Fitting antibody loops to a charged helical surface

A helical surface that mixes charged and nonpolar side chains poses a problem of balance. Covering the nonpolar groups releases water and favors association, but burying a neighboring charge costs energy unless the binder supplies a partner for it. An antibody Fv meets this problem on tetrahydromethanopterin S-methyltransferase subunit B from the Rhizobium/Agrobacterium group.

Target sequence: MIEDRVKKLEKLVDELDGRCVMQDMLIAHLLGSVGSATGNTYDFVNRLLGSVAADIRDNGVRAVGTPDAQRFAYAIKTLEQFADSMKRSLETQPKNGLN

Starting Fv: VH: EVQLVQSGAEVKKPGSSVKVSCKASGGFKSGYSISWVRQAPGQGLEWMGGIIPTKDAANYAQKFQGRVTITADESTSTAYMELSSLRSEDTAVYYCARQNLGQRDPDNYFDSWGQGTLVTVSS VL: NFMLTQPHSVSESPGKTVTISCTRSSGYIGIYNLYWYQQRPGSAPTTVIYRNSKRPSGVPDRFSGSIDSSSNSASLTISGLKTEDEADYYCQSEDLNPGFWVFGGGTKLTVL

Computed backbone of the complex, before any changes:
């Protein structure tokens, strides 16, 4: 039934979201630790996010005209949201603890 | 070195259409776009849209969506911009410009500009 | 969907240094490339800065670019001003989608 399929999809989405939350926290911890080792976590994180953005855009250009183009558009938007969250975290915890 | 050569000036009436051409002397390259940028008298630069000719993929600024059509013909190495439903506010110089879209390439900028095409819309 | 805001005009004397600002209205400036163009009257624009701080071949090193993440803005700095630097200057940056661009409103530089 369609209702059963929707419930299964909702559970899968929740499971994927939980995985994303775990990965976000792990990545923030790593960025904080590596950034602290560089002596300027804010500068390190900003340069890294810029590099990731460049990679996503390069893939997006190559994907123009294919179904994958939308995935890269979502990826860059998500990166923007992540960057805003990291900026706010760094304003309160400059040595580490990117949450 | 690539040169972008545009079609000549045009005088148009309100409500009509104009189609400006832009020929790339060295041909189209993979990973490059051709953009169209206009400049009304005494005003700034305004990006209208662009195309990746080797993929035949065009993008438009929201302001021009529905009125502008950008195409490219790889066999003649020529890009085109057509603007419909012309108004007096569309009087401007229309430029084409080429950019390498590679985010780490040394020419990731508008590295070639056409000479500009004046389009005058008057009654 | 964003805007780039520049001062309408700036002026400075020959030999001095001028800074032209460009503020991005939304989206973190640090994940988008920022470009600067010079336009002399009657001419097509030319690039003086790309990818925030890099200069095309042939552009003097007295032209420099930077970004400031805290103010979400970019700066074009021209030191050792010459009368030939008198021009309009535009910043430009990327939108979320590849191949989409926005120009700033432009800044008229007068060298007095």
């Amino acid at each position: 039934m369609i209702e059963d399929r929707v419930k299964k999809l909702e559970k899968l989405v929740d499971e994927l979201d939980g995985r994303c939350v775990m990965q976000d926290m792990l990545i923030a911890h790593l960025l904080g630790s590596v950034g602290s080792a560089t002596g300027n976590t804010y500068d390190f994180v900003n340069r890294l996010l810029g590099s990731v953005a460049a990679d996503i855009r390069d893939n997006g250009v190559r994907a123009v005209g294919t179904p994958d183009a939308q995935r890269f558009a979502y990826a860059i938007k998500t990166l923007e949201q992540f960057a805003d969250s990291m900026k706010r975290s760094l304003e309160t915890q400059p040595k580490n603890g990117l949450n | 070195e690539v040169q972008l050569v545009q079609s000549g000036a045009e005088v148009k009436k309100p409500g009509s259409s104009v189609k400006v051409s832009c020929k790339a002397s060295g041909g189209f390259k993979s990973g490059y776009s051709i953009s169209w940028v206009r400049q009304a008298p005494g005003q700034g630069l305004e990006w209208m849209g662009g195309i990746i000719p080797t993929k035949d993929a065009a993008n438009y600024a929201q302001k021009f969506q529905g009125r502008v059509t950008i195409t490219a013909d790889e066999s003649t190495s020529t890009a085109y911009m057509e603007l419909s439903s012309l108004r007096s506010e569309d009087t401007a110089v229309y430029y084409c410009a080429r950019q390498n879209l590679g985010q780490r390439d040394p020419d990731n900028y508008f590295d070639s500009w056409g000479q500009g095409t004046l389009v005058t819309v008057s009654s | 969907n964003f805007m780039l805001t520049q001062p309408h005009s700036v002026s400075e004397s020959p030999g001095k240094t001028v800074t032209i600002s460009c503020t991005r209205s939304s989206g973190y400036i640090g994940i988008y490339n920022l470009y600067w163009y010079q336009q002399r009257p009657g001419s097509a624009p030319t690039t003086v800065i790309y990818r925030n701080s890099k200069r095309p071949s042939g552009v003097p090193d007295r032209f420099s670019g930077s970004i400031d993440s805290s103010s979400n803005s970019a700066s074009l700095t021209i030191s050792g001003l010459k009368t030939e630097d008198e021009a309009d200057y535009y910043c430009q940056s990327e939108d979320l989608n590849p191949g989409f661009w926005v120009f700033g409103g432009g800044t008229k530089l007068t060298v007095l």

All structures and changes in binding here come from computation, not measurement. HC and LC mark the antibody's heavy and light chains, each numbered sequentially, and residues without a chain label belong to the target. Each mutant is built on, and compared with, the running best, initially the starting Fv.

The first mutant carries LC p.Leu96Lys, replacing a CDR-L3 leucine that rests against target Ile76 and Lys77. The replacement is expected to reduce affinity. No reliable pose emerges, but a positive charge beside Lys77 is plausibly repelled.

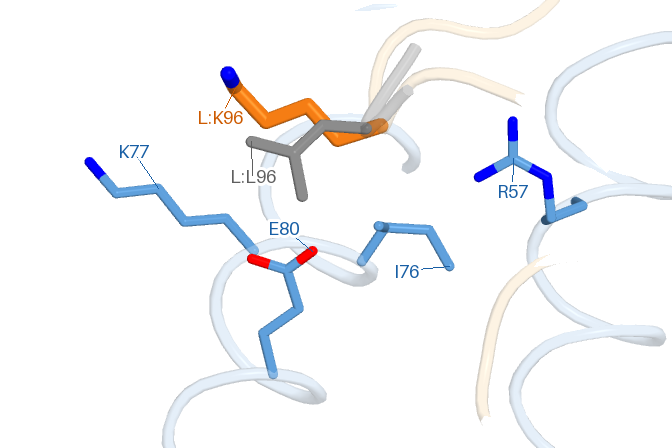
LC p.Leu96Lys, with the old side chain in gray, the new in orange, and target Arg57, Ile76, Lys77 and Glu80 in blue. Dashes in these pictures mark polar contacts in a single prediction; the text follows the consensus of the predictions, so the two can differ.

Next, HC p.Lys55Met is paired with LC p.Tyr32His. The CDR-H2 lysine hydrogen-bonds to the Arg62 backbone and touches Val64, while the CDR-L1 tyrosine lies against Arg57 and hydrogen-bonds to Glu80. Reduced affinity is expected. The pose is uncertain, though methionine lacks lysine's donor group and histidine may not reach as far as tyrosine.

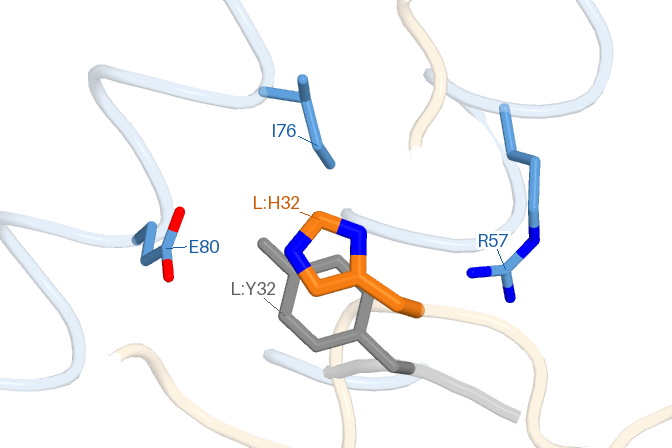
LC p.Tyr32His beside target Arg57, Ile76 and Glu80.

HC p.Gln103Arg comes with LC p.Leu96Ala. The CDR-H3 glutamine contacts Ala54, Arg57 and Asp58, and the leucine covers Ile76 and Lys77. This pair is expected to reduce affinity. Without a dependable structure, repulsion from Arg57 and lost nonpolar contact both remain possible causes.

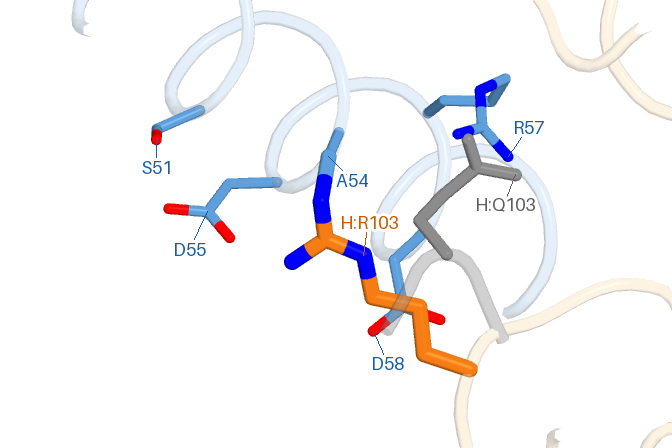
HC p.Gln103Arg beside target Ala54, Arg57 and Asp58.

HC p.Lys55Tyr puts an aromatic ring in place of the lysine that meets Arg62 and Val64. The expected effect is to reduce affinity. The complex cannot be modelled with confidence, but a flexible amine may reach the target backbone more easily than a rigid phenol.

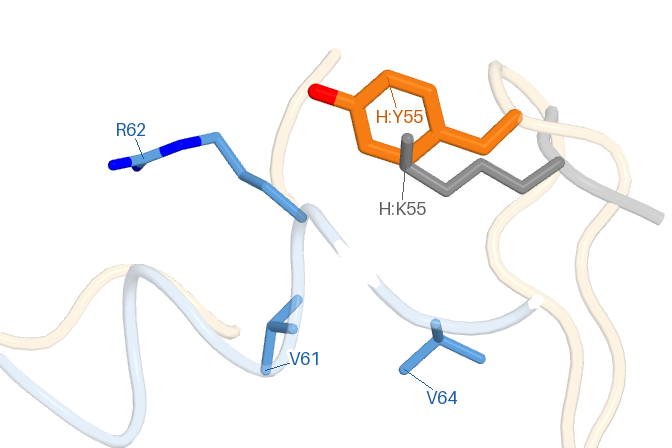
HC p.Lys55Tyr near target Val61, Arg62 and Val64.

Another mutant combines HC p.Gly102Leu and LC p.Leu96Val. The CDR-H3 glycine only grazes Asp58, and the light-chain leucine sits on Ile76 and Lys77. Together they are expected to enhance affinity, and both enter the running best. HC Leu102 spreads across Asp58, Val61 and Arg62, while LC Val96 keeps its predecessor's partners. Arg57 now hydrogen-bonds to the backbones of LC Asp95 and LC Val96 instead of LC Ile31, and the HC Arg104 backbone gains a bond to Asp58. Filling the space beside the glycine probably helps, although neither replacement is tested alone.

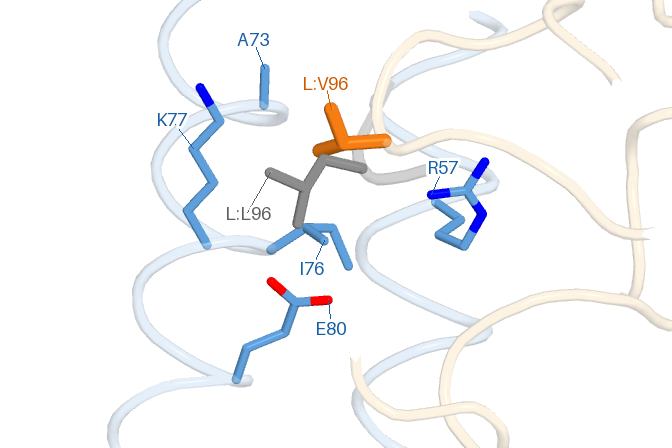
LC p.Leu96Val with target Arg57, Ala73, Ile76 and Lys77.

HC p.Lys55Ile and HC p.Arg104Thr replace two basic residues. The lysine now bonds to the backbones of Arg62 and Val64. The CDR-H3 arginine hydrogen-bonds to Ser51, forms a salt bridge with Asp55 and contacts Asp58. Affinity is expected to be greatly reduced. No trustworthy pose results, but these short, neutral side chains seem unable to reproduce that polar network.

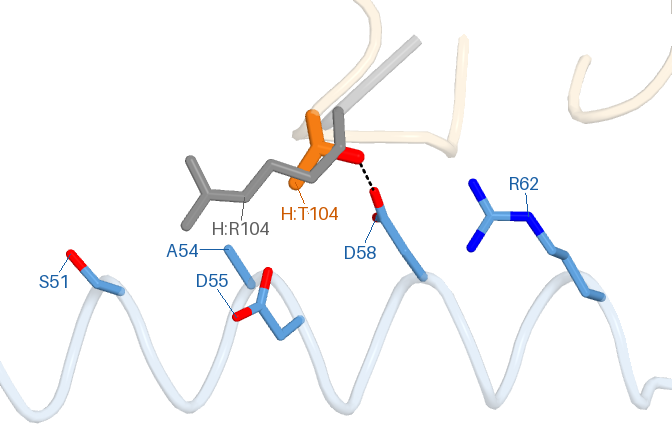
HC p.Arg104Thr with target Ser51, Asp55 and Asp58.

HC p.Lys55Arg with HC p.Gln103Phe changes the same backbone-binding lysine and the glutamine lying on Ala54. The combination is expected to reduce affinity. HC Arg55 bonds to the backbone of Val64 but not Arg62, whereas HC Phe103 merely preserves the glutamine's contacts. Arg57 loses LC Tyr32 and LC Asp95 as partners and regains LC Ile31. The added bulk apparently shifts the interface without extending it.

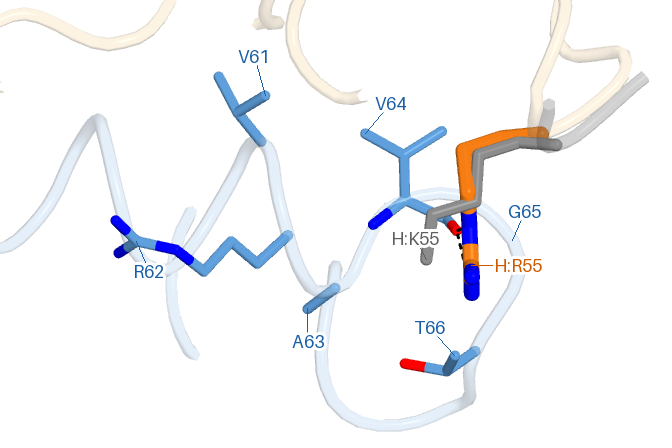
HC p.Lys55Arg along target Val61 through Thr66.

In CDR-H3, HC p.Leu101Ile and HC p.Leu102Val alter adjacent leucines that both touch Val61, the second also reaching Asp58 and Arg62. Here the expectation is reduced affinity. The new contacts are uncertain. Both incoming residues branch next to the backbone, which may constrain the loop or shorten its reach.

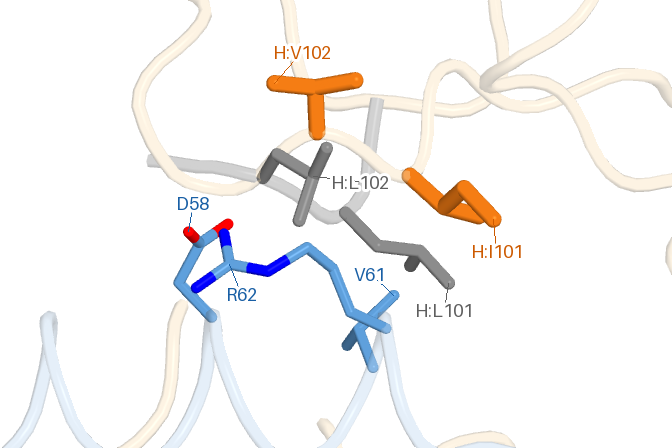
HC p.Leu101Ile and HC p.Leu102Val with target Asp58, Val61 and Arg62.

In CDR-L1, LC p.Gly27Thr accompanies LC p.Ile31Phe. The glycine brushes Glu80, and the isoleucine contacts Ala53, Ile76, Leu79 and Glu80. Enhanced affinity is expected, so both are carried forward. LC Phe31 leaves Ile76 but adds Leu49, Gly50 and Ala83, while LC Thr27 stays peripheral. LC Tyr28 switches its hydrogen bonding from Asn46 to Asp84, and HC Leu102 slips off Arg62. The small glycine and alanines of the target plausibly leave room for a ring between the helices, though a contribution from the threonine cannot be excluded.

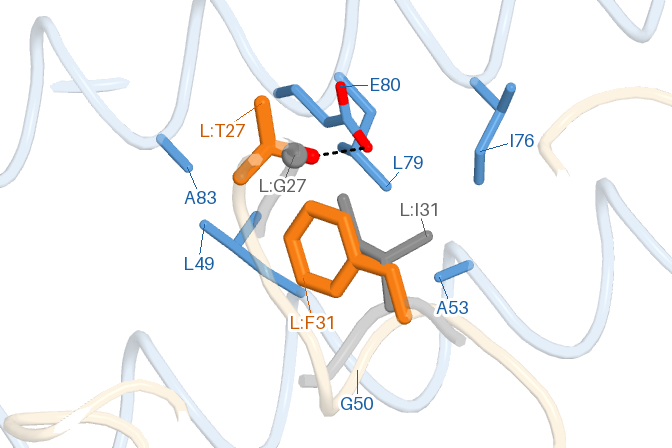
LC p.Ile31Phe and LC p.Gly27Thr with target Leu49, Gly50, Ala53, Leu79, Glu80 and Ala83.

LC p.Tyr28Arg is combined with LC p.Pro98Lys. The tyrosine lies along Glu80, Ala83 and Asp84, and the CDR-L3 proline covers Gly60 and Val61. This mutant is expected to reduce affinity sharply. LC Arg28 makes a salt bridge with Glu80 but abandons Ala83 and Asp84, and LC Lys98 finds no lasting partner. An ion pair seems poor compensation for two fitted rings.

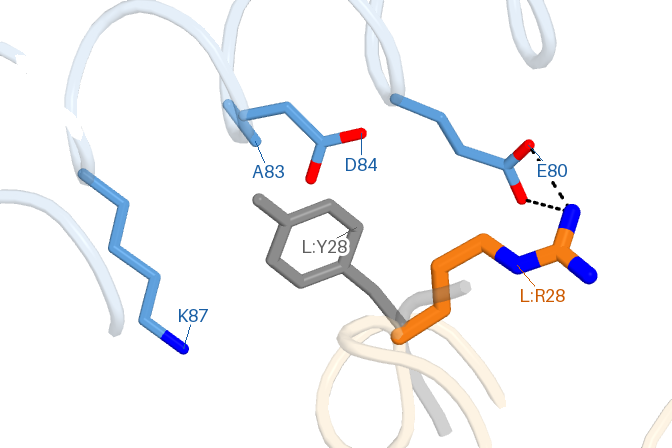
LC p.Tyr28Arg beside target Glu80, Ala83, Asp84 and Lys87.

HC p.Lys55Arg returns alongside LC p.Tyr32Asn. In the running best the lysine bonds to the Arg62 backbone, and the tyrosine touches Arg57, Ile76 and Glu80. A reduction in affinity is expected. The new arginine bonds to the Val64 backbone instead. LC Asn32 hydrogen-bonds to Arg57 and Glu80 but lacks the ring's packing, and LC Tyr28 loses its bonds to Asp84. Polar links alone may not replace the lost surface.

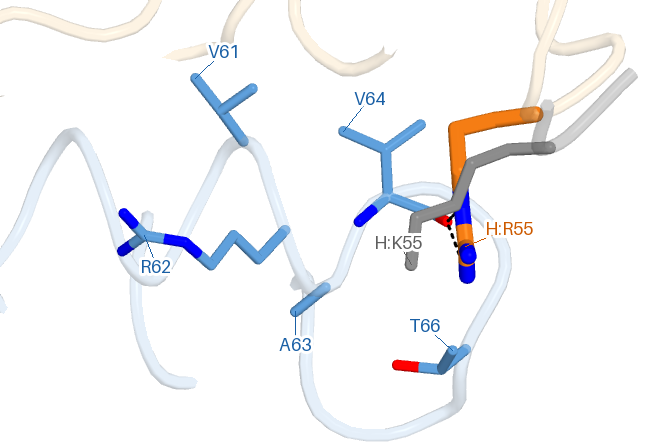
HC p.Lys55Arg near target Arg62, Ala63 and Val64.

LC p.Phe31Lys and LC p.Tyr32Met replace neighboring rings, one spanning Leu49, Ala53 and Leu79, the other bonded to Glu80. The pair is expected to reduce affinity by a wide margin. No convincing pose is found. A charge in the nonpolar patch would probably be costly, and methionine offers Glu80 no hydroxyl.

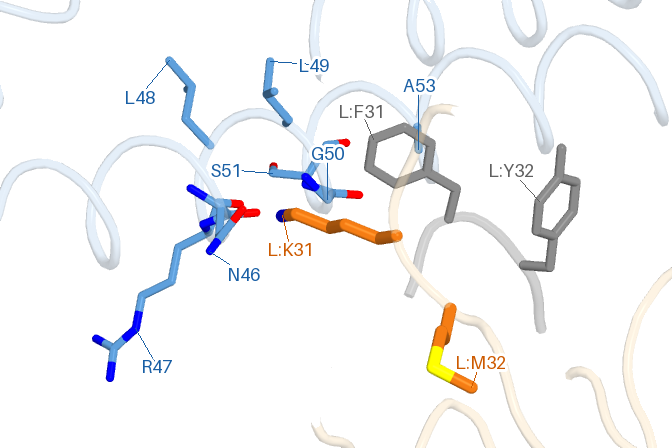
LC p.Phe31Lys and LC p.Tyr32Met laid onto the earlier design's pose, near target Asn46, Leu49, Gly50 and Ala53.

LC p.Val96Glu puts an acid where valine touches Ala73, Ile76 and Lys77. It is expected to enhance affinity and joins the running best. The glutamate keeps the backbone bond to Arg57 but gives up the packing, while elsewhere the LC Tyr28 backbone bonds to Glu80 and LC Ser69 meets Asn46. No new salt bridge appears, so the contacts do not readily explain the gain. Longer-range attraction to Arg57 and Lys77 would fit both this result and the opposite one for lysine.

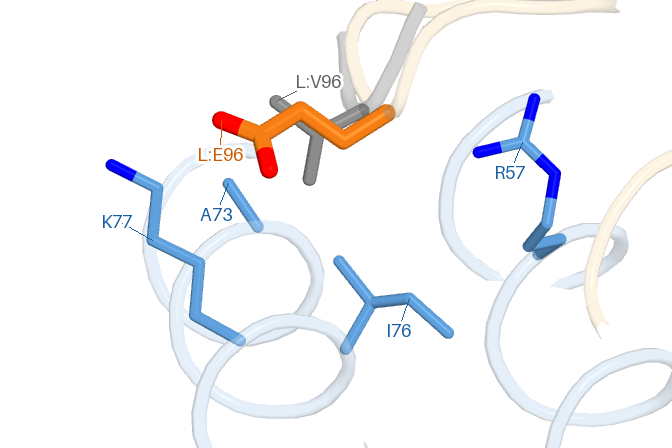
LC p.Val96Glu with target Arg57, Ala73, Ile76 and Lys77.

HC p.Gly31Asp adds a side chain in CDR-H1, where glycine scarcely reaches Val61. Affinity is expected to be reduced. The aspartate does lie against Val61, but a carboxylate probably sheds water there without gaining a polar partner.

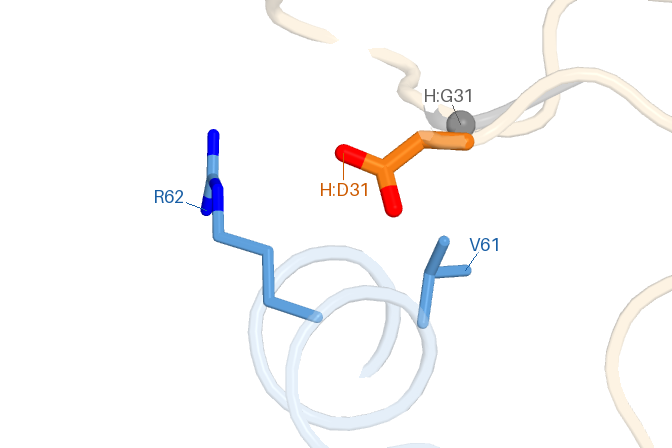
HC p.Gly31Asp beside target Val61 and Arg62.

LC p.Gly99Phe replaces a CDR-L3 glycine that has no persistent contact with the target. The change is expected to reduce affinity. The ring reaches Val64, as does HC Ala57, but LC Thr27 and LC Ser69 lose their contacts and the LC Tyr28 backbone releases Glu80. Accommodating the ring may strain the loop or tilt the antibody.

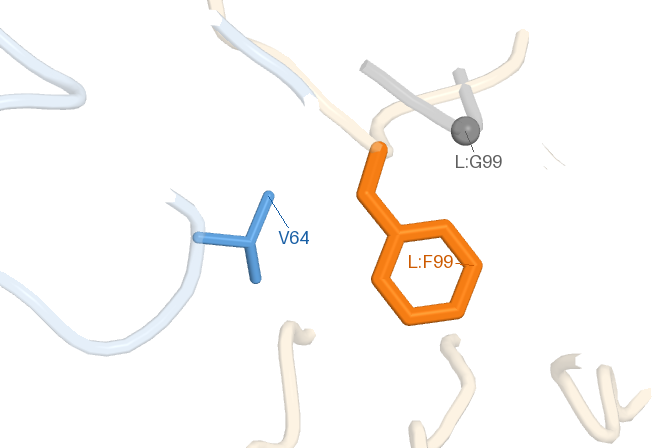
LC p.Gly99Phe beside target Val64.

HC p.Lys55Arg is now joined by HC p.Arg104Tyr, changing the lysine bonded to the Arg62 and Val64 backbones and the arginine that engages Ser51 and Asp55. A large reduction in affinity is expected. The pose is unresolved, but tyrosine, like threonine earlier, cannot form the salt bridge, which suggests a shared cause.

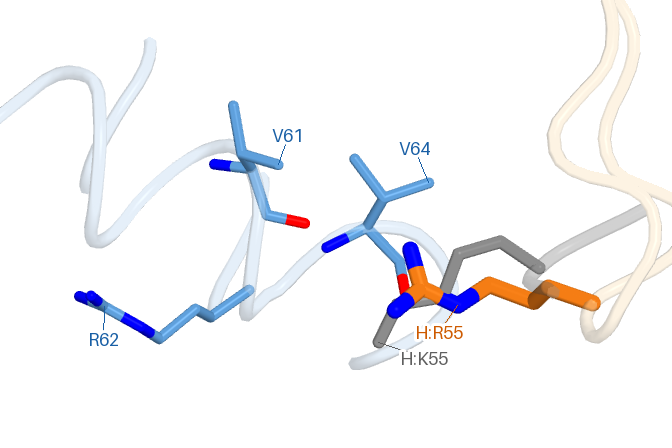
HC p.Lys55Arg laid onto the earlier design's pose, with target Val61, Arg62 and Val64.

HC p.Lys55Ile with LC p.Gly30Asn alters that same lysine and a CDR-L1 glycine that skims Gly50. This mutant is expected to reduce affinity greatly. HC Ile55 touches Val64 without hydrogen bonding, LC Asn30 hardly meets Asn46 and Gly50, and LC Phe31 loses Ala83. Missing bonds to the target backbone and a disturbed light-chain loop may both contribute.

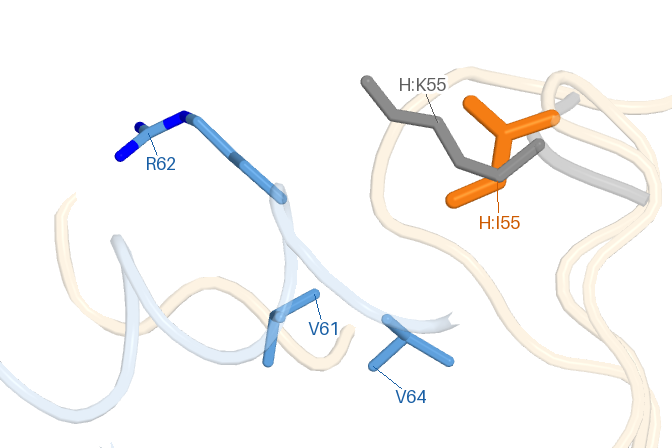
HC p.Lys55Ile with target Val61, Arg62 and Val64, the old binder laid onto the new pose.

LC p.Glu94Asp and LC p.Glu96Asp shorten two CDR-L3 acids. The first lies against Arg57 in a salt bridge, and the second bonds to it through the backbone. Reduced affinity is the expected result. LC Asp94 retains the bridge without the packing, and LC Asp96 touches Ile76 but loses the bond to Arg57. Since charge is unchanged, reach and geometry probably matter.

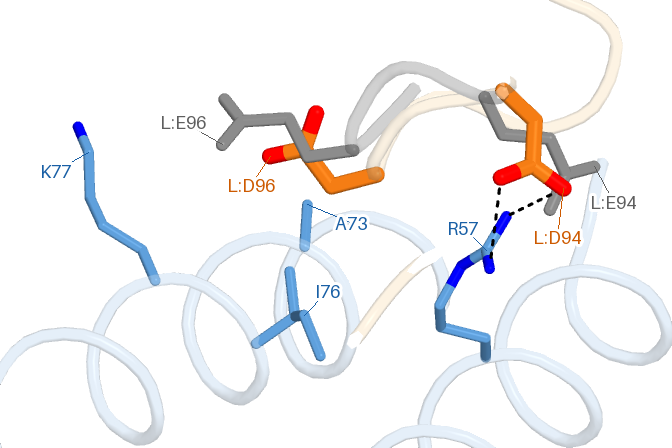
LC p.Glu94Asp and LC p.Glu96Asp with target Arg57, Ile76 and Lys77.

The best design overall differs from the start by HC p.Gly102Leu, LC p.Gly27Thr, LC p.Ile31Phe and LC p.Leu96Glu. Together these are expected to enhance affinity greatly, and the interface is modelled with moderate confidence.

Final Fv: VH: EVQLVQSGAEVKKPGSSVKVSCKASGGFKSGYSISWVRQAPGQGLEWMGGIIPTKDAANYAQKFQGRVTITADESTSTAYMELSSLRSEDTAVYYCARQNLLQRDPDNYFDSWGQGTLVTVSS VL: NFMLTQPHSVSESPGKTVTISCTRSSTYIGFYNLYWYQQRPGSAPTTVIYRNSKRPSGVPDRFSGSIDSSSNSASLTISGLKTEDEADYYCQSEDENPGFWVFGGGTKLTVL

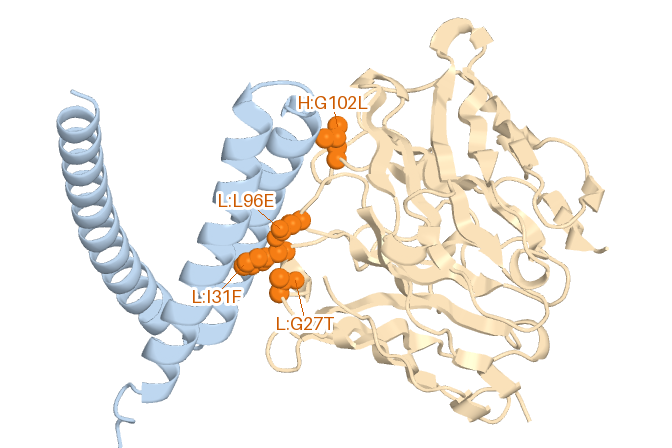
The final complex, with the target in pale blue, the binder in pale orange and side chains that differ from the start as orange spheres.

On this target, the predictions favor nonpolar cover in two places: an aromatic LC Phe31 across Leu49, Ala53, Leu79 and Ala83, and leucines at HC 101 and 102, with LC Pro98, around Val61. Nearby they favor tyrosines at LC 28 and 32, which combine packing with hydrogen bonds to Asp84 and Glu80. Long charged side chains complete the fit: HC Arg104 for Ser51 and Asp55, HC Lys55 for the backbone at Arg62 and Val64, and glutamates at LC 94 and 96 near Arg57. Many of these preferences rest on paired replacements, so individual shares remain uncertain. The predictions argue against positive charge at LC 96, shortening those glutamates, exchanging HC Lys55 even for arginine, and adding side chains at HC Gly31 or LC Gly99 simply to gain contact.